# Reshaping a nanobody against a T5 Orf172 domain protein

A cysteine, flanked by isoleucine and leucine on one face of a helix, marks the binding site on this target, a bacteriophage T5 Orf172 DNA-binding domain-containing protein from Enterobacterales.

Target sequence: MEKQQFLYLVKVQNKHTGEVFVKLGYTGEILRRRKELSARNEHYEYSEYRLFRHDNKSKGYFYDEQTIHDVSSPYRARINRYAMPDGYTECYEYMYIYTLIECLHILGYRSVYDELPEPPQMFAWN

Starting nanobody: QVQLVESGGGLVQAEGSLRLSCLVSGDVFRILMIGWYRQAPGKQREFVARILLLGPIDYADSVRGRFTISKDNSKKTLYLQMGSLQPEDTAVYYCRLLAEEDYWGQGTQVTVSS

Backbone model:
Amino acid sequence: MEKQQFLYLVKVQNKHTGEVFVKLGYTGEILRRRKELSARNEHYEYSEYRLFRHDNKSKGYFYDEQTIHDVSSPYRARINRYAMPDGYTECYEYMYIYTLIECLHILGYRSVYDELPEPPQMFAWN
Amino acid sequence: QVQLVESGGGLVQAEGSLRLSCLVSGDVFRILMIGWYRQAPGKQREFVARILLLGPIDYADSVRGRFTISKDNSKKTLYLQMGSLQPEDTAVYYCRLLAEEDYWGQGTQVTVSS
């Protein structure tokens, strides 16, 4: 049984400050990876996963993920490694998400799954 | 069909200057990175300078302050202005264009004499 590889984008929010970032990652087991990130990075909330697959290839996803991080290095968020031990060097200011998607498209990746955002919380009136 | 052709190499005295060019031919829609690498005899190919997708420029520490990368989109040409050249800069210099595919030129020889 072949495990499918994915590149993924995920919204990352600091539970204490509310600051929002985006993470680019690689996985062959997305459900396991979601659990790992939440367990290892307890100060952050992970939501709105977007999964990407290449149009034509099933290998080289890890290399392509590294390539995007390399060309994106000037835009990395400064995140405390003690607060985010897993993945602190793989996050960007949230608005950089559009450029990450562009990089994915240039390398031949397309979105195959987008997790819906949570509905906005309505304020009580009186 | 994308091709990269380097030119402008040659023999130059130490402390001298040289300008390399890389002509990009063929259709390239969008580029993640375009840059220069070099390989000295008996050594591995190493990074020199690059221009990234949104415009930032990145230099190897060994050339920072001495080399300047630039491009002219209308001429489809990448440049490397090399100043304060030293014998350890002697190498074959390669142009690299990273897009959907990873393209390399054939290289141009730079030899810096003491």

All structures and shifts in binding described here are computed predictions, with nothing measured at the bench. Numbering runs sequentially along each chain and follows no antibody scheme. Each mutant is built from and compared with the current lead, initially the starting nanobody. Residues belong to the nanobody unless marked as the target's.

## R30I and L54S

Arg30 in CDR1 forms a salt bridge with target Glu102 and rests against target Ile106, while Leu54 in CDR2 touches target Thr99. What happens with isoleucine and serine in their places?

Predicted affinity falls sharply, and no reliable binding pose emerges. Losing the charge pair, the leucine's packing or both could be responsible.

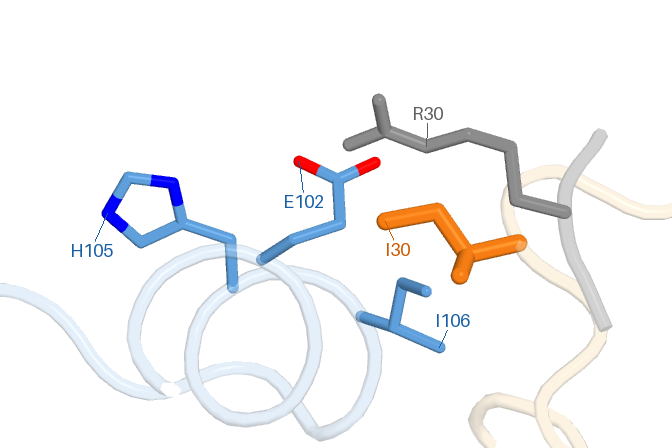
R30I beside target Glu102, His105 and Ile106, with the old side chain gray, the new one orange and target residues blue. Each close-up shows one of several predicted models, with close polar atoms joined by dashes; the text follows the consensus of the predictions, so the two can differ.

## P56Q, L98M and A99M

Pro56 in CDR2 lies against target Tyr75. In CDR3, Leu98 grazes target Thr67, and Ala99 brushes target Ile106 and Leu107. How do a glutamine and two methionines fare?

The mutant ranks far lower and cannot be placed with confidence. Methionine may crowd the alanine's space, but the three effects cannot be separated.

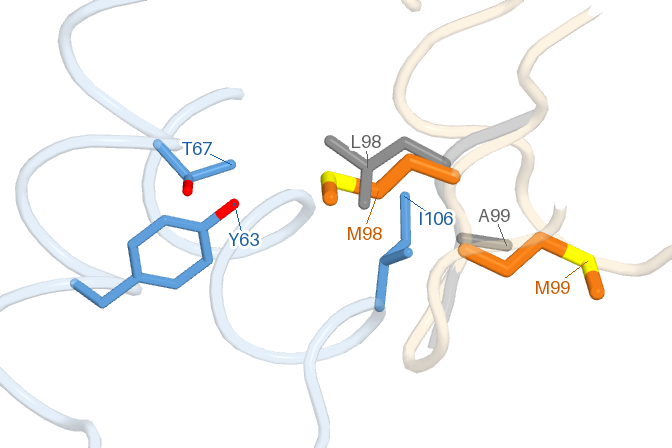
L98M and A99M with target Tyr63, Thr67 and Ile106.

## L32Q, R50A and P56D

Leu32 in CDR1 covers target Cys103, Ile106 and Leu107. Arg50 in CDR2 pairs with target Asp70 and hydrogen-bonds to its backbone, and Pro56 meets target Tyr75. What follows from replacing all three?

The changes are expected to reduce affinity greatly, leaving the pose uncertain. Glutamine probably suits the nonpolar patch poorly, and alanine cannot reproduce arginine's reach.

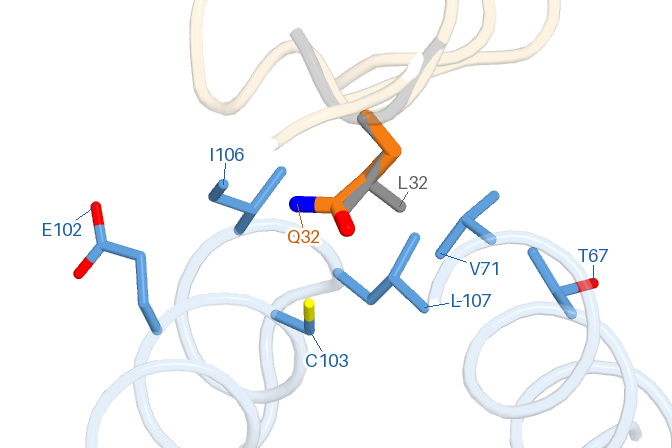
L32Q among target Val71, Cys103, Ile106 and Leu107.

## R30S and A99P

Arg30 pairs with target Glu102, whereas Ala99 only skims target Ile106 and Leu107. What do serine and proline do here?

Predicted affinity decreases steeply, with no dependable pose. Serine cannot keep the salt bridge, and proline may distort the CDR3 backbone.

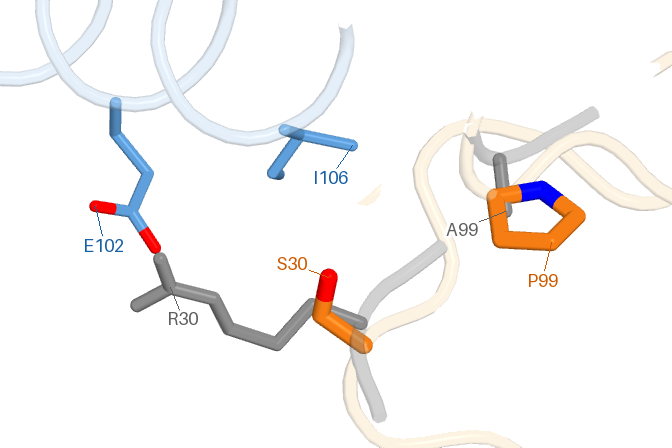
R30S and A99P near target Glu102 and Ile106.

## L32M and A99V

Leu32 sits on the patch around target Leu107, with Ala99 at its fringe. What is the effect of two changes that keep both positions nonpolar?

The pair is predicted to be very harmful, and the interface becomes uncertain. Shape may matter as much as hydrophobicity, since methionine is more flexible than leucine and valine is bulkier than alanine.

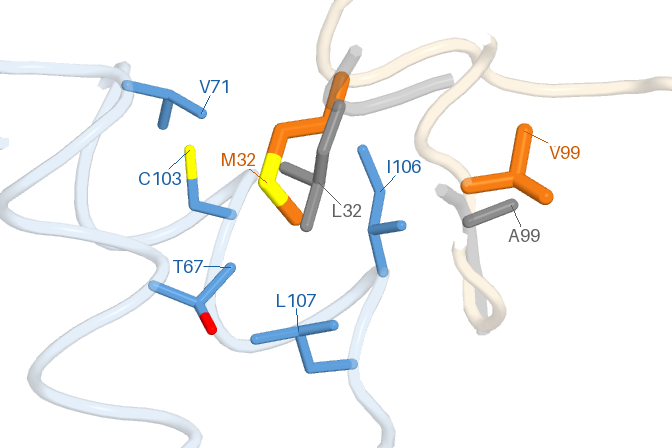
L32M and A99V facing target Cys103, Ile106 and Leu107.

## P56F and L98F

Pro56 contacts target Tyr75, and Leu98 just reaches target Thr67. How does phenylalanine at both positions compare?

This mutant ranks far lower, without a convincing pose. Either rigid ring could be difficult to accommodate.

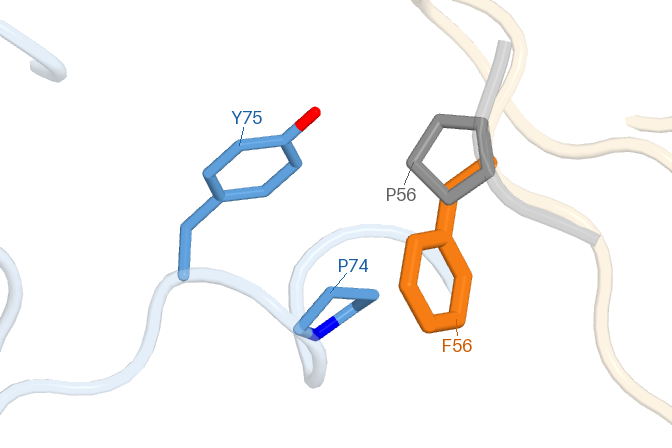
P56F next to target Pro74 and Tyr75.

## L32Y and E100I

Leu32 nestles against target Cys103, Ile106 and Leu107, while Glu100 in CDR3 has only glancing contact with target Ile106. What comes of tyrosine and isoleucine?

Predicted affinity falls a long way, and the nanobody finds no clear position. Tyrosine may be too large for the leucine's space, though a cost from E100I cannot be excluded.

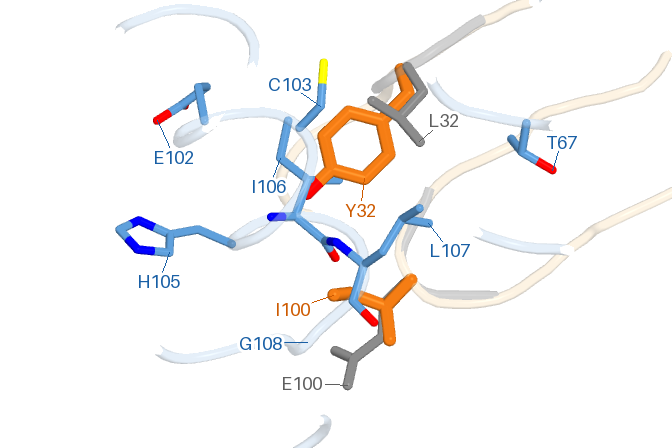
L32Y and E100I with target Cys103, Ile106, Leu107 and Gly108.

## L52M and L54F

In CDR2, Leu52 leans on target Val71 and Pro74, and Leu54 on target Thr99. How does the loop respond to different hydrophobic side chains?

A large decrease in predicted affinity follows. With no trustworthy pose, a poor fit of the ring or the longer methionine is only a guess.

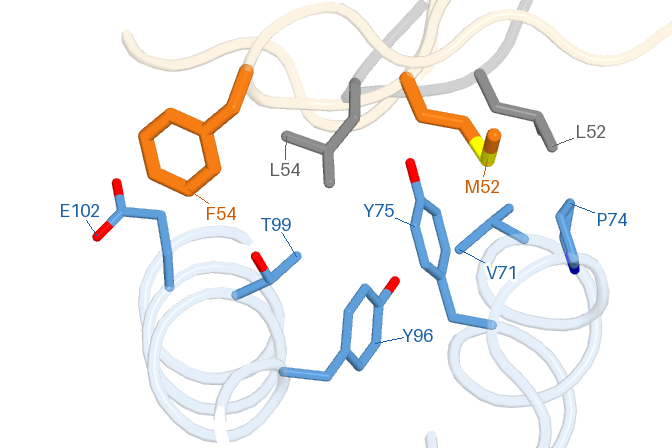
L52M and L54F near target Val71, Pro74, Tyr75 and Thr99.

## R30Q and R50P

Arg30 and Arg50 form salt bridges with target Glu102 and Asp70, respectively. What if both become neutral?

The combination is predicted to be strongly harmful and yields no settled pose. Both charge pairs become impossible, and proline may also disturb the strand leading into CDR2.

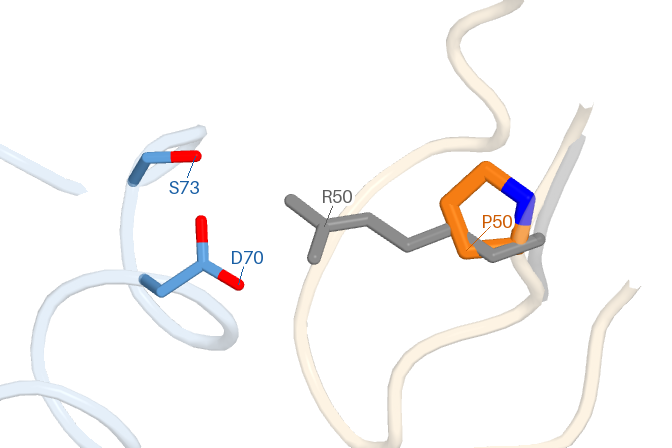
R50P beside target Asp70 and Ser73.

## L53I and D58Q

In CDR2, Leu53 touches target Glu102 and Ile106, while Asp58 has no steady partner. What do isoleucine and glutamine bring?

Predicted affinity rises, and this mutant becomes the current lead. Ile53 settles against target Thr99 and Cys103, Gln58 hydrogen-bonds to target Ser73, and Leu54 gains contact with target Tyr96. The benefit may come from repacking, the new bond or less negative charge near target Asp70.

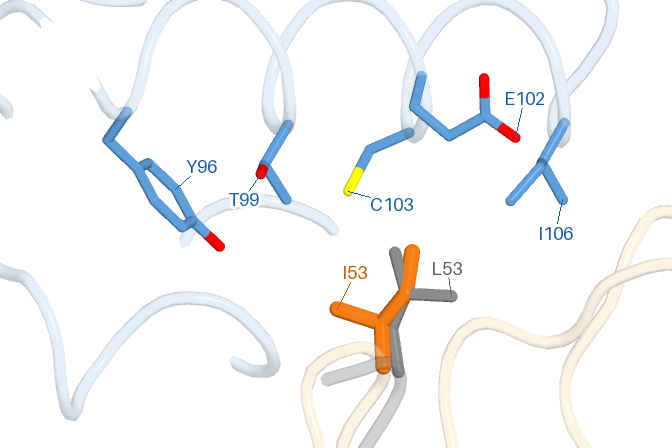
L53I among target Thr99, Glu102, Cys103 and Ile106.

## L54T and Q58R

Leu54 now lies against target Tyr75, Tyr96 and Thr99, and Gln58 bonds to target Ser73. Where do threonine and arginine leave the design?

It ranks far lower than the current lead, and its pose is unresolved. Threonine probably covers the tyrosines less well, and arginine may overshoot the serine.

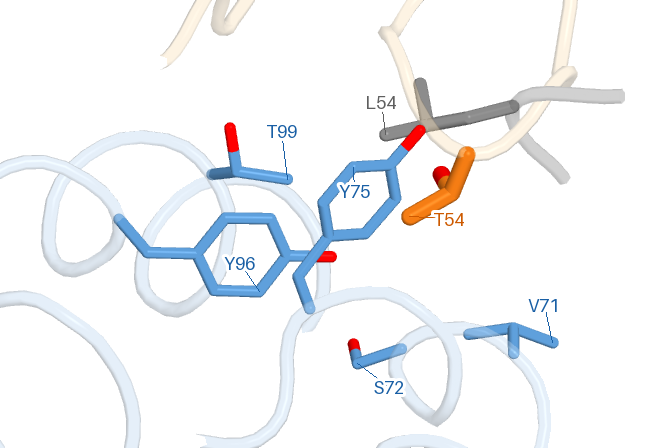
L54T with target Tyr75, Tyr96 and Thr99.

## P56Q and L98R

Pro56 rests on target Pro74 and Tyr75, while Leu98 scarcely meets target Thr67 and Val71. What happens when both turn polar?

The changes are expected to enhance affinity, and both join the current lead. Gln56 keeps contact with target Tyr75 and hydrogen-bonds to it, while Arg98 forms a salt bridge with target Asp64. Met33 also gains packing against target Val71, and Glu100 against target Leu107.

The new polar pairings plausibly explain the gain. P56Q was also part of a much poorer mutant, which suggests that the methionines or the earlier CDR2 sequence mattered there.

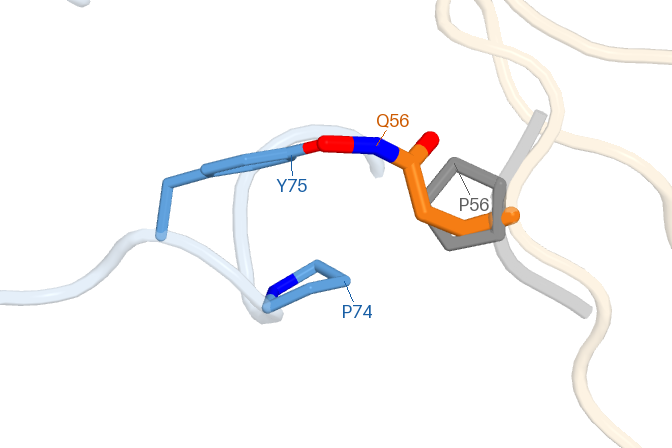
P56Q beside target Pro74 and Tyr75.

## R30N, R98L and E100A

Arg30 pairs with target Glu102, Arg98 pairs with target Asp64, and Glu100 touches target Leu107. What is the result of removing these three charges?

Predicted affinity decreases greatly, and no credible pose remains. The lost salt bridges are a likely cause, perhaps along with lost packing at position 100.

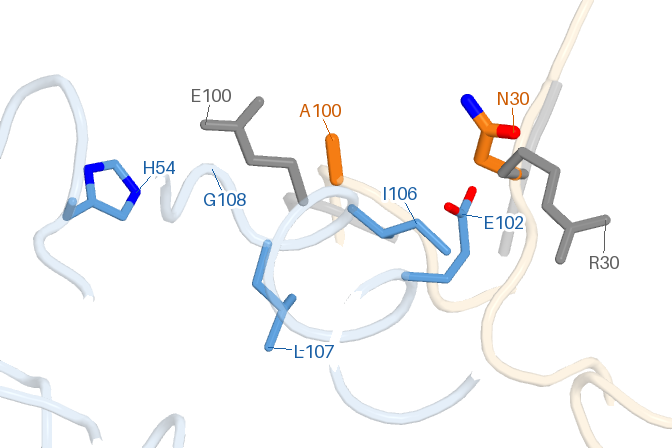
R30N and E100A near target Glu102, Ile106 and Leu107.

## V28I, L52G and E100Y

Val28 in CDR1 has no lasting target contact, Leu52 meets target Val71 and Pro74, and Glu100 lies on target Leu107. How do isoleucine, glycine and tyrosine fare together?

Predicted affinity increases, and all three pass into the current lead. Tyr100 spreads across target His54, Asp55, Leu107 and Gly108, and hydrogen-bonds to target Asp55 and Asn56. Ile28 still has no steady partner, and Gly52 only brushes target Val71.

Elsewhere, Ile53 reaches target Ile106, while Gln56 and Gln58 bond to the backbones of target Val71 and Asp70, respectively. Leu32 loses contact with target Val71 and Ile106, and Arg50 gives up its salt bridge. Tyrosine's broad ring and hydrogen bonding offer the most visible explanation, but glycine may also let CDR2 sit closer.

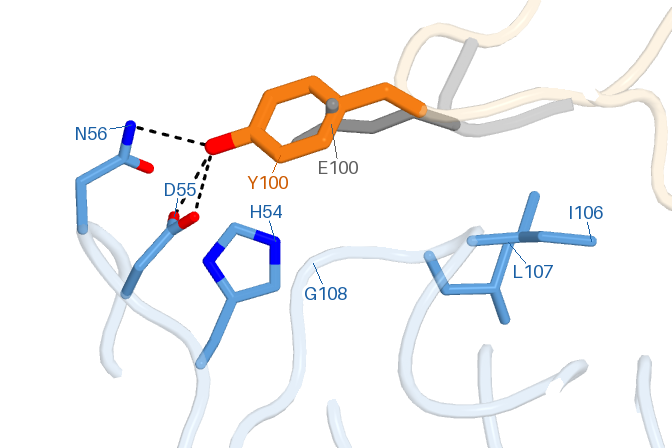
E100Y with target His54, Asp55, Asn56, Leu107 and Gly108.

## L54F and Y100A

Leu54 touches target Tyr75 and Thr99, and Tyr100 spans the area around target Asp55 and Leu107. What follows from adding one ring and removing another?

The exchange is predicted to be very harmful, leaving the pose in doubt. Alanine cannot cover the tyrosine's surface, and phenylalanine may again fit poorly at position 54.

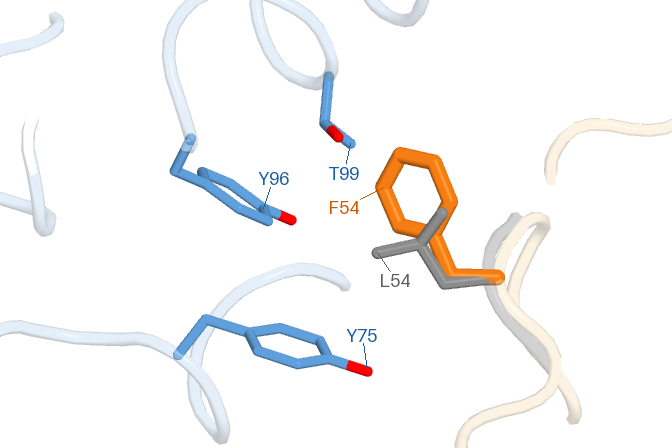
L54F near target Tyr75, Tyr96 and Thr99.

## L32F and R50G

Leu32 contacts target Cys103 and Leu107, and Arg50 still leans on target Asp70. How do phenylalanine and glycine compare?

Predicted affinity falls heavily, with no well-defined complex. The ring may crowd the target helix, while glycine may leave a gap or loosen CDR2.

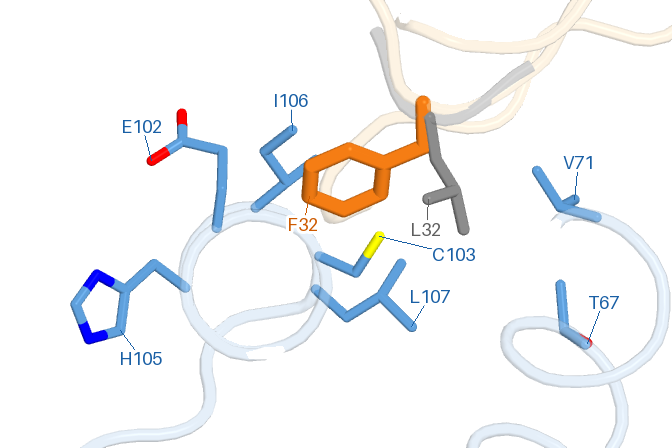
L32F facing target Val71, Cys103, Ile106 and Leu107.

## R50Y and R98I

Arg50 rests against target Asp70. Arg98 pairs with target Asp64 and touches target Leu107, but lies near the like charge of target Lys57. What do uncharged replacements do?

They are expected to reduce affinity severely, and the placement is unreliable. Arg98's salt bridge may outweigh the nearby repulsion, or tyrosine may not fit at position 50.

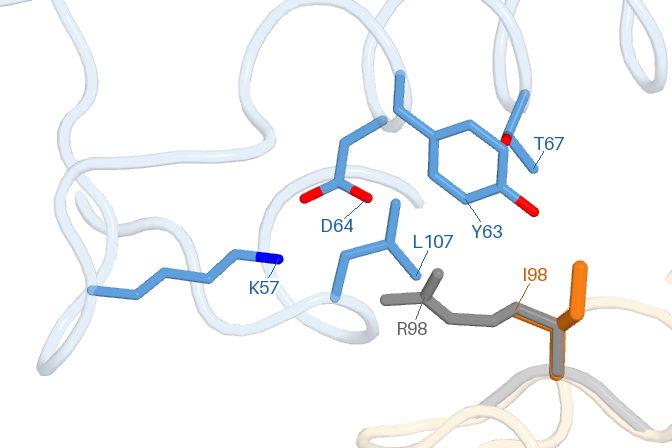
R98I among target Lys57, Asp64 and Leu107.

## The resulting nanobody

The best design carries V28I, L52G, L53I, P56Q, D58Q, L98R and E100Y. It ranks far higher than the start and has a confidently predicted interface.

Final sequence: QVQLVESGGGLVQAEGSLRLSCLVSGDIFRILMIGWYRQAPGKQREFVARIGILGQIQYADSVRGRFTISKDNSKKTLYLQMGSLQPEDTAVYYCRLRAYEDYWGQGTQVTVSS

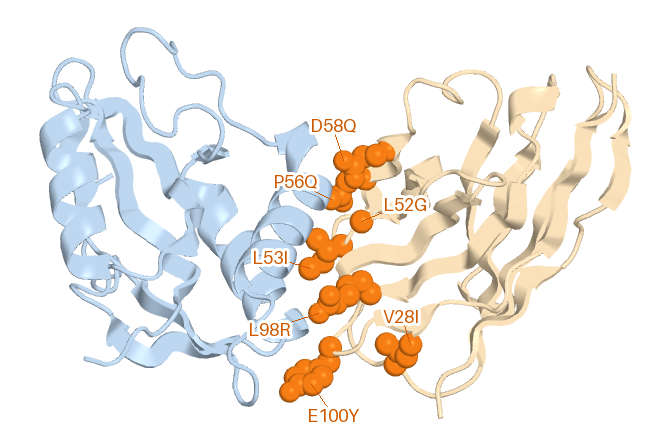
The final complex, with the target pale blue, the nanobody pale orange and side chains that differ from the start as orange spheres.

## What this target wants from a binder

The predictions favor an aliphatic center, with Leu32 and Ile53 on the target helix bearing Cys103, Met33 on target Val71, and Leu54 against target Tyr75 and Thr99. Around it, they favor Arg30 and Arg98 paired with target Glu102 and Asp64, and Arg50 against target Asp70. Gln56 and Gln58 supply neutral hydrogen bonds along the target helix bearing Ser73, Arg96 bonds to target Tyr63, and Tyr100 combines packing with hydrogen bonds at the target's Asp55 loop.

The predictions disfavor mutants that replace Leu32 or Leu54, even with other hydrophobic residues, that remove arginine at 30, 50 or 98, or that enlarge Ala99. Because every mutant combines changes, each of these preferences is an inference about a position tested in company with others.